The target is a bacterial phosphocarrier protein of the HPr family: MREITYVLKAPMGLHGRPAGLLAGAAGKYKCAIEVGSPAKMVNAKRVIGVMALTLKQGNEVTMTFDGDDEEAAAAFFADFLEKNV

The starting design is a minibinder of 93 residues: SYIVKLEKVEKRKVKFKGKEEDGTLYHFVFEVKSEDDADEVVQKLNLSPFIDVDDLKVKLTKKNGKYHLKVIPIGKITLDELKSVNPDIEIIQ

A model of the two together, with the target as the first chain:
């Protein structure tokens, strides 16, 4: 299992197009991907669930990756978060 | 295909691309069969290259085994542009 954290910088947080991009990209990986905060983690492949986290600019987001392609997914999302959120 | 109801047209000031502007907010209600269908609608709107929106305000409710997805795009969108995102959408008022 891999885990990454990131402090959101996007004005909309994990909403709008960034949430769609995150969920879409997560759907391309076979591993289980969760996103959220320590209090609440949700399936990153479910866009409405991701948006319902209401994670905003300045919040710390955690992503976890558990499965065969977890290393590739973690590397991709580390870069994704920095560039999109 | 989806049946979508245009529930309300709201004219107010909105924050769009960091600036306060006069805007028109369309309140859409989609009747969908499942949470997966609701996600598909939201994804098509979030990821569409044909509409210019900052965000979607969404609310999914379940009543009597049916799902209603309320969507309010925050951005510049017309009814014709909504149909171009998914040609199977039929808008009623």
């Amino acid at each position: 299992m891999r885990e990454i954290t990131y402090v959101l910088k996007a004005p909309m947080g994990l909403h709008g197009r960034p949430a769609g991009l995150l969920a879409g990209a997560a759907g391309k990986y076979k591993c289980a991907i969760e996103v959220g905060s320590p209090a609440k983690m949700v399936n990153a492949k479910r866009v409405i669930g991701v948006m319902a986290l209401t994670l905003k600019q300045g919040n710390e987001v955690t992503m976890t990756f558990d499965g065969d392609d977890e290393e590739a997914a973690a590397a991709f999302f580390a870069d994704f978060l920095e560039k999109n959120v | 295909s989806y049946i979508v109801k245009l529930e309300k047209v709201e004219k107010r000031k909105v924050k769009f691309k960091g600036k306060e502007e006069d805007g028109t907010l369309y309140h859409f209600v989609f009747e969908v069969k499942s949470e997966d269908d609701a996600d598909e609608v939201v994804q098509k709107l979030n990821l569409s290259p044909f509409i210019d929106v900052d965000d979607l305000k969404v609310k999914l409710t379940k009543k009597n085994g049916k799902y209603h997805l309320k969507v309010i795009p925050i951005g510049k969108i017309t009814l014709d542009e909504l149909k171009s995102v998914n040609p199977d959408i039929e808008i009623i008022q």

The site on the target includes Met12, His15, Gly16 and Arg46 in loops, and Arg17, Gly20, Leu21, Val47, Ile48 and Met51 in helices. The binder's first helix lies across it, with Glu35, Asp36 and Asp39 forming salt bridges to target Arg46, and Val42, Gln43, Asn46 and Leu47 continuing along the surface. Asp55 and Val58 join in from the binder's third strand. Nothing here is measured: structures and outcomes alike are computed predictions.

Each mutant is compared with the best design so far, called the parent sequence.

## Mutant 1: N46E+L47P

Binder Asn46 hydrogen-bonds to the backbone of target Gly16, while binder Leu47 rests against target Gly20 and Leu21. Both make backbone hydrogen bonds to target Arg17. Does N46E+L47P undermine what the parent sequence already does well?

Prediction: Yes, severely. Glu46 lies against target Arg17 and Met51, Pro47 makes no lasting contact, and new contacts elsewhere fail to compensate. Proline may distort the helix, though either mutation could be responsible.

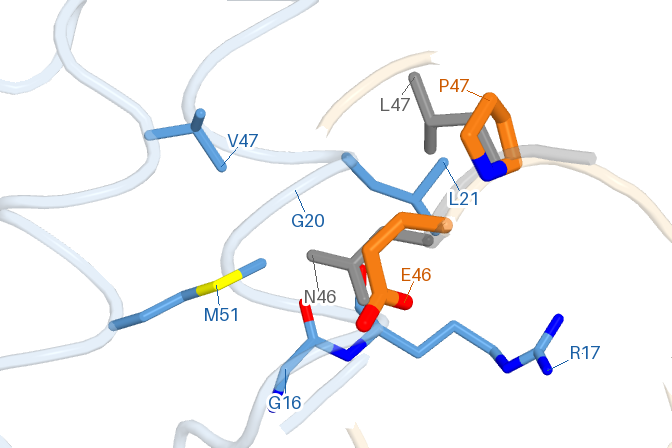
N46E+L47P near target Gly16, Arg17, Gly20 and Leu21, with old side chains gray, new ones orange and target residues blue. Only one of the repeated predictions is pictured each time, with dashes for its possible hydrogen bonds; the description keeps to bonds found in a majority of the models.

## Mutant 2: D39N

Besides its salt bridge, binder Asp39 touches target Val47 and hydrogen-bonds to the backbone of target Ile48. What is the expected affinity change for D39N?

Prediction: None to speak of, so the parent sequence stays. Asn39 gives up the salt bridge but hydrogen-bonds to the backbones of both target Val47 and Ile48, which may offset the loss.

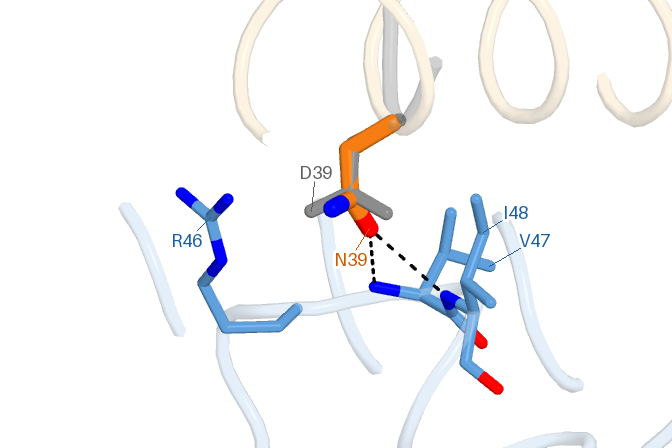
D39N beside target Arg46, Val47 and Ile48.

## Mutant 3: D22P+N46L+L47F

Asp22, in the binder's second strand, has no stable contact, while Asn46 and Leu47 meet target Gly16, Arg17, Gly20 and Leu21. Would D22P+N46L+L47F hurt how this binder sticks?

Prediction: No, it should help, actually, and this becomes the parent sequence. Leu46 lies against target Gly16 and Arg17, keeping the backbone hydrogen bond, and Phe47 covers target Arg17, Gly20 and Leu21. Binder Val58 loosens from target Met51. Glycines leave exposed backbone that large nonpolar groups can cover, a plausible reason, although no single mutation can take the credit.

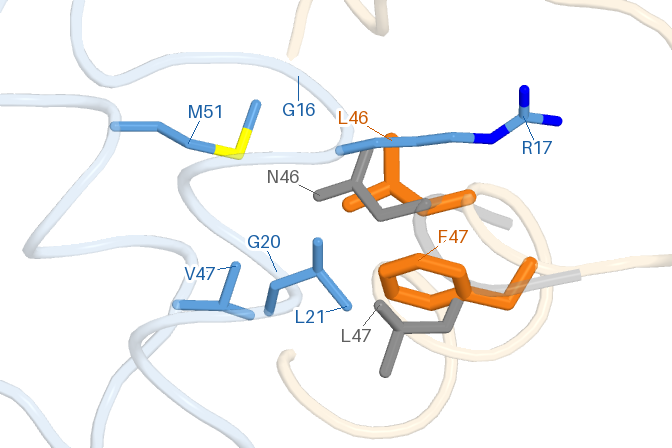
N46L+L47F beside target Gly16, Arg17, Gly20 and Leu21.

## Mutant 4: A38Y+V58D

Ala38, in the binder's first helix, grazes target Ile48, and binder Val58 grazes target Ile48 and Met51. Does A38Y+V58D undermine the parent sequence?

Prediction: Yes, badly, and the binder can no longer be placed reliably on the target. Tyrosine may be too bulky here, or aspartate too polar for this hydrophobic patch.

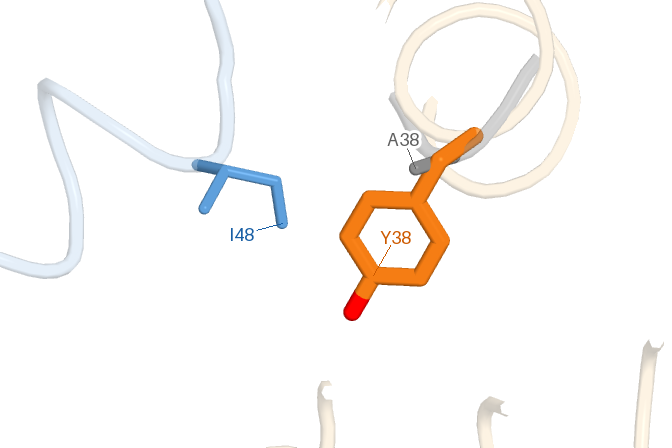
A38Y beside target Ile48.

## Mutant 5: E90K

Glu90 sits in a binder loop with no lasting target contact. What affinity change should we expect from E90K?

Prediction: Essentially none, and the mutation is not kept. Lys90 also finds no partner, which probably explains why reversing the charge matters so little.

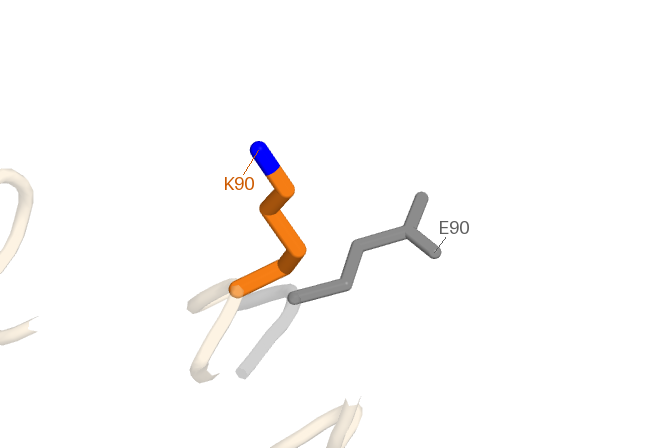
E90K, with no target residue close enough to draw.

## Mutant 6: F47E+S48F+I51E

Binder Phe47 covers target Arg17, Gly20 and Leu21, while Ser48 and Ile51, in the following binder loop, brush that arginine. Would F47E+S48F+I51E hurt binding?

Prediction: Yes, it's predicted to hurt. Glu47 and Phe48 make backbone hydrogen bonds to target Arg17, but Glu51 has no stable contact. The aromatic cover is gone, and binder Leu46 stops packing against the arginine. Lost nonpolar contact is a likely cause, and neither new acid forms a salt bridge in return.

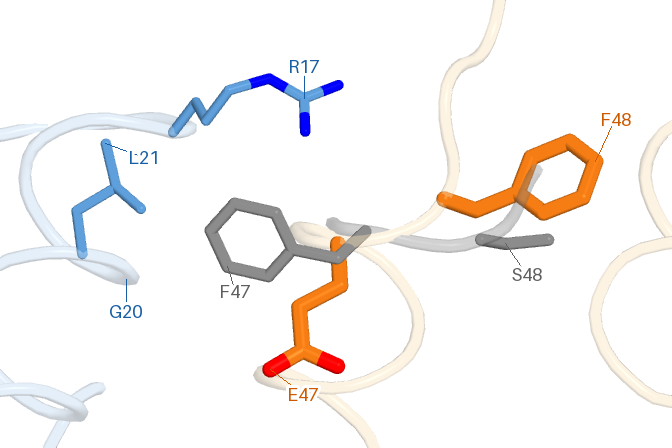
F47E+S48F near target Arg17, Gly20 and Leu21.

## Mutant 7: F47A

Now only binder Phe47 changes, losing the ring that lies over target Arg17, Gly20 and Leu21. Does F47A undermine the interface?

Prediction: Yes, it does. Ala47 only skims target Arg17. Binder Leu46 loses its packing there, and binder Asp39 its hydrogen bond to target Ile48, although binder Ser48 gains a backbone bond to the arginine. The ring appears both to supply contact and to help seat the helix.

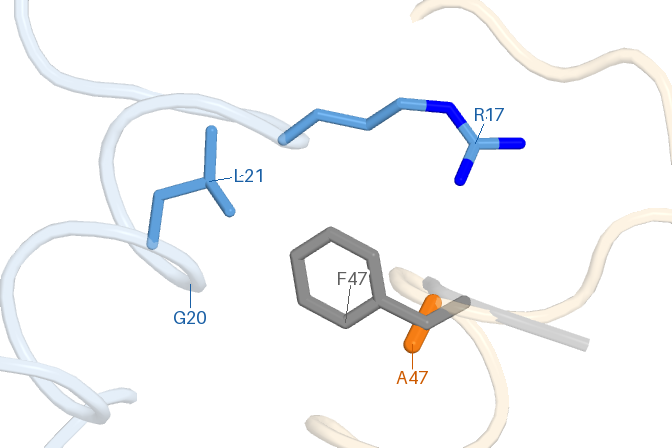
F47A near target Arg17, Gly20 and Leu21.

## Mutant 8: V53L+D54E

Binder Val53, in a loop, lightly touches target Arg17, and binder Asp54, in the third strand, brushes target Met12 and Gly16. What is the expected affinity change for V53L+D54E?

Prediction: None to speak of, and the parent sequence stands. Leu53 still grazes target Arg17, and Glu54 target Met12. Conservative changes at such marginal contacts seem to be tolerated.

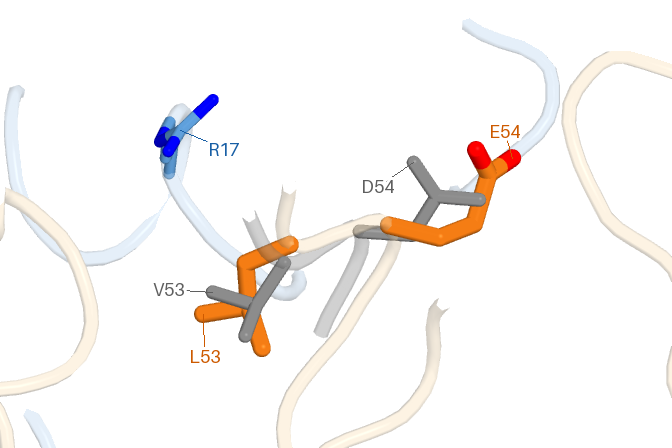
V53L+D54E beside target Arg17.

## Mutant 9: V85I

Val85, in the binder's second helix, makes no persistent target contact. Would V85I hurt how the binder sticks?

Prediction: No, it should help, and it is carried forward. Ile85 stays out of the interface, but binder Val53 gains a backbone hydrogen bond to target Arg17. The extra carbon may adjust packing within the binder, so any link is probably indirect.

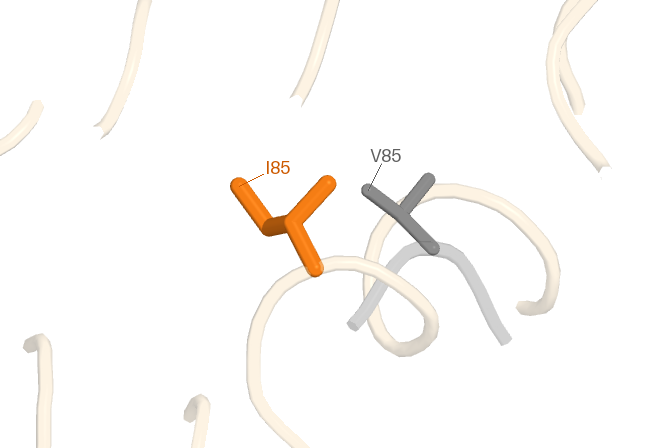
V85I, with no target residue within drawing range.

## Mutant 10: V29S+D39E+I51N

Binder Val29, in the second strand, is off the interface. Binder Asp39 pairs with target Arg46, and binder Ile51 brushes target Arg17. Does V29S+D39E+I51N undermine the parent sequence?

Prediction: Yes, it undermines it, despite added contacts from the third strand. Ser29 and Asn51 have no lasting target contact. Glu39 trades the salt bridge for another hydrogen bond to the target backbone, much as Asn39 did harmlessly. The cost may therefore come from its greater length, or from making two hydrophobic binder positions polar.

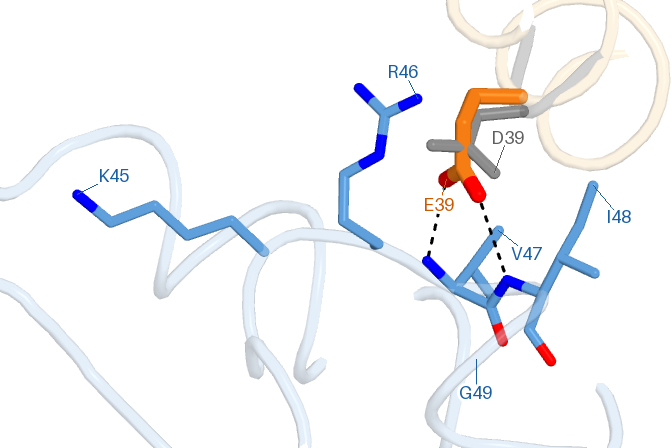
D39E beside target Arg46, Val47 and Ile48.

## Mutant 11: L46M+V58A

Binder Leu46 rests on target Gly16 and Arg17, and binder Val58 skims target Ile48 and Met51. What affinity change is expected for L46M+V58A?

Prediction: A decrease. Both new residues keep the old contacts, and binder Asp54 gains a backbone hydrogen bond to target Arg17. However, binder Asp36 loses its salt bridge, binder Asp39 its bond to target Ile48, and binder Asp55 its packing against target Met12. These scattered changes suggest that the binder shifts on the site.

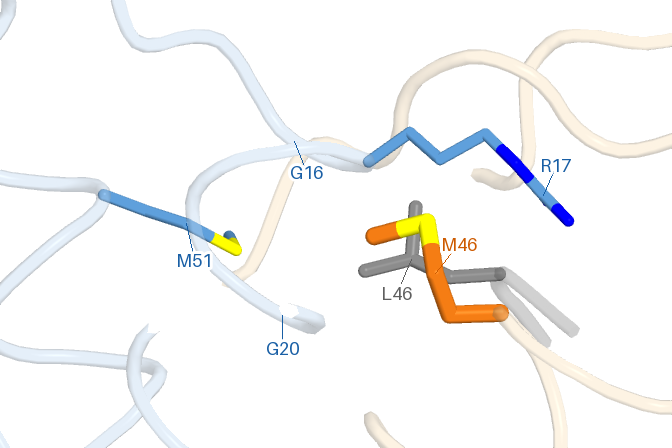
L46M near target Gly16, Arg17, Gly20 and Met51.

## Mutant 12: A38W+F47H+D55L

Binder Ala38 grazes target Ile48, binder Phe47 covers the patch around target Gly20, and binder Asp55 hydrogen-bonds to target His15 and the Gly16 backbone. Would A38W+F47H+D55L hurt binding?

Prediction: Yes, it's predicted to hurt greatly, leaving no trustworthy arrangement of the complex. Tryptophan may crowd the interface, histidine is more polar than phenylalanine, and leucine cannot make aspartate's hydrogen bonds. Their effects cannot be separated.

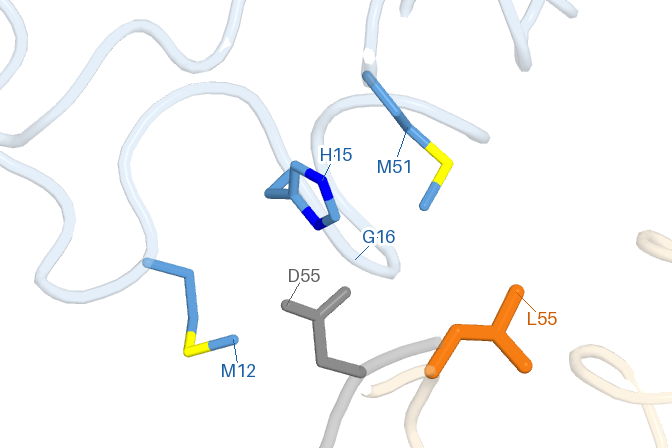
D55L near target Met12, His15 and Gly16, with the mutant laid onto the parent sequence's pose.

## Mutant 13: K5R+E90K

Neither Lys5, in the binder's first strand, nor its loop residue Glu90 holds on to the target. Does K5R+E90K undermine what the parent sequence does well?

Prediction: No, it keeps pace, though it is not adopted. Arg5 and Lys90 remain uninvolved, consistent with the result for E90K alone.

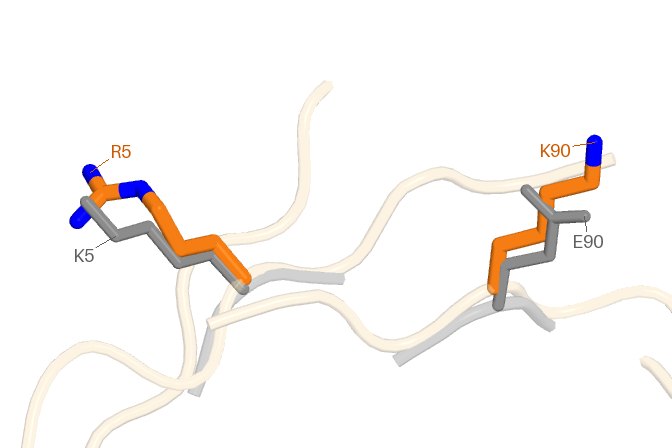
K5R+E90K, with no target residue near enough to show.

## Mutant 14: Y26Q+D80N

Tyr26, in the binder's second strand, and Asp80, in its second helix, both lack stable target contacts. What is the expected affinity change for Y26Q+D80N?

Prediction: An increase, making this the parent sequence. Neither Gln26 nor Asn80 engages the target, so the contacts do not explain the gain.

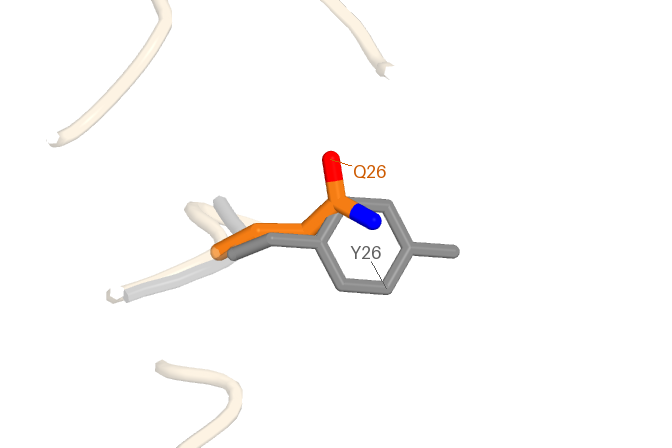
Y26Q, with no target residue close enough to appear.

## Mutant 15: L56Y

Leu56, in the binder's third strand, lightly touches target His15 and Met51. Would L56Y hurt how the binder sticks?

Prediction: Yes, it's expected to hurt. Tyr56 touches the same residues just as lightly, while binder Asp54 and Asp55 gain contacts with target Arg17 and Gly16, respectively. The contacts offer no clear cause, though the larger ring may fit the binder's own structure poorly.

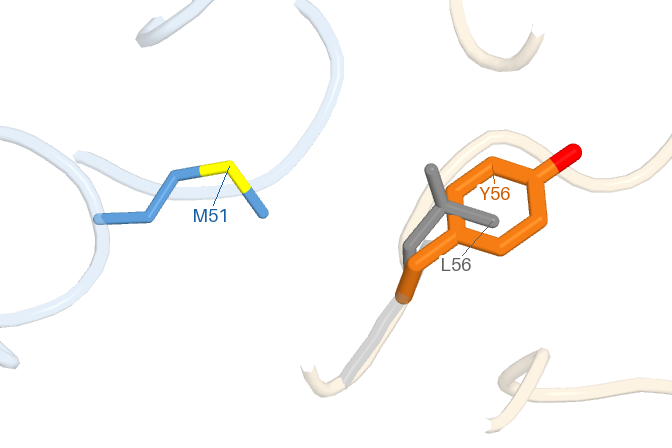
L56Y beside target Met51.

## Mutant 16: V53Y

The backbone of binder Val53 hydrogen-bonds to target Arg17. Does V53Y undermine the parent sequence?

Prediction: Yes, severely. Tyr53 loses that bond and only grazes the arginine, and binder Leu46 loses its packing there too. Since leucine was tolerated at position 53 in an earlier background, the problem may be the rigid, bulky ring disturbing the loop.

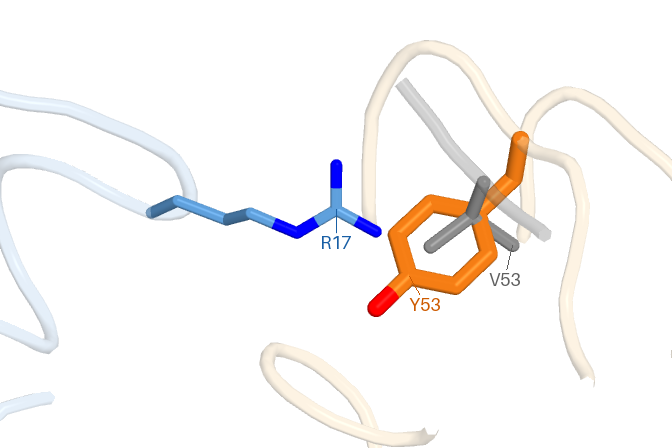
V53Y beside target Arg17.

## What the target wants

The best design is mutant 14, which carries D22P+Y26Q+N46L+L47F+D80N+V85I. It is predicted to bind far better than the start, with a confidently modelled interface.

Its sequence is: SYIVKLEKVEKRKVKFKGKEEPGTLQHFVFEVKSEDDADEVVQKLLFSPFIDVDDLKVKLTKKNGKYHLKVIPIGKITLNELKSINPDIEIIQ

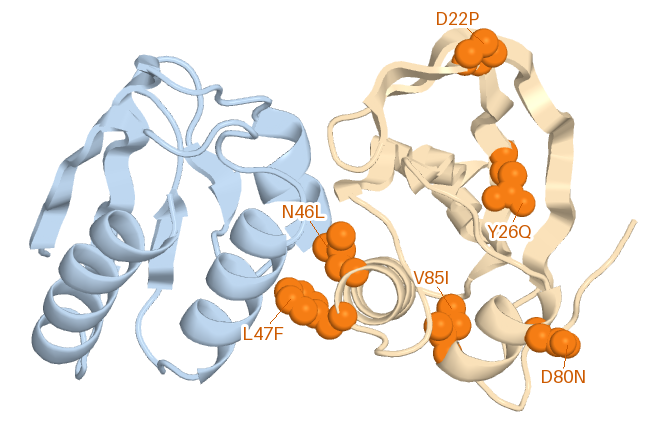
The final complex, with the target pale blue, the binder pale orange and side chains that differ from the start as orange spheres.

The predictions favor nonpolar cover over target Gly16, Arg17, Gly20 and Leu21, supplied by binder Leu46 and Phe47, with the clearest evidence for the phenylalanine. Binder Val42, Gln43 and Leu60 extend the contact over target Val47 and Ile48.

Polar contacts flank this surface. Binder Glu35, Asp36 and Asp39 pair with target Arg46, although asparagine serves about as well at 39. Binder Asp55 hydrogen-bonds to target His15 and Gly16, and the backbone of binder Val53 to target Arg17.

In the binder, the predictions favor aliphatic side chains over tyrosine at 53 and 56, and disfavor trimming 47 to alanine. More tentatively, since these mutations came in combinations, they argue against proline or polar residues at 47, large rings at 38, and replacing Asp55 or Val58. Positions outside the interface also deserve attention, as V85I and Y26Q+D80N improve predicted binding without direct contact.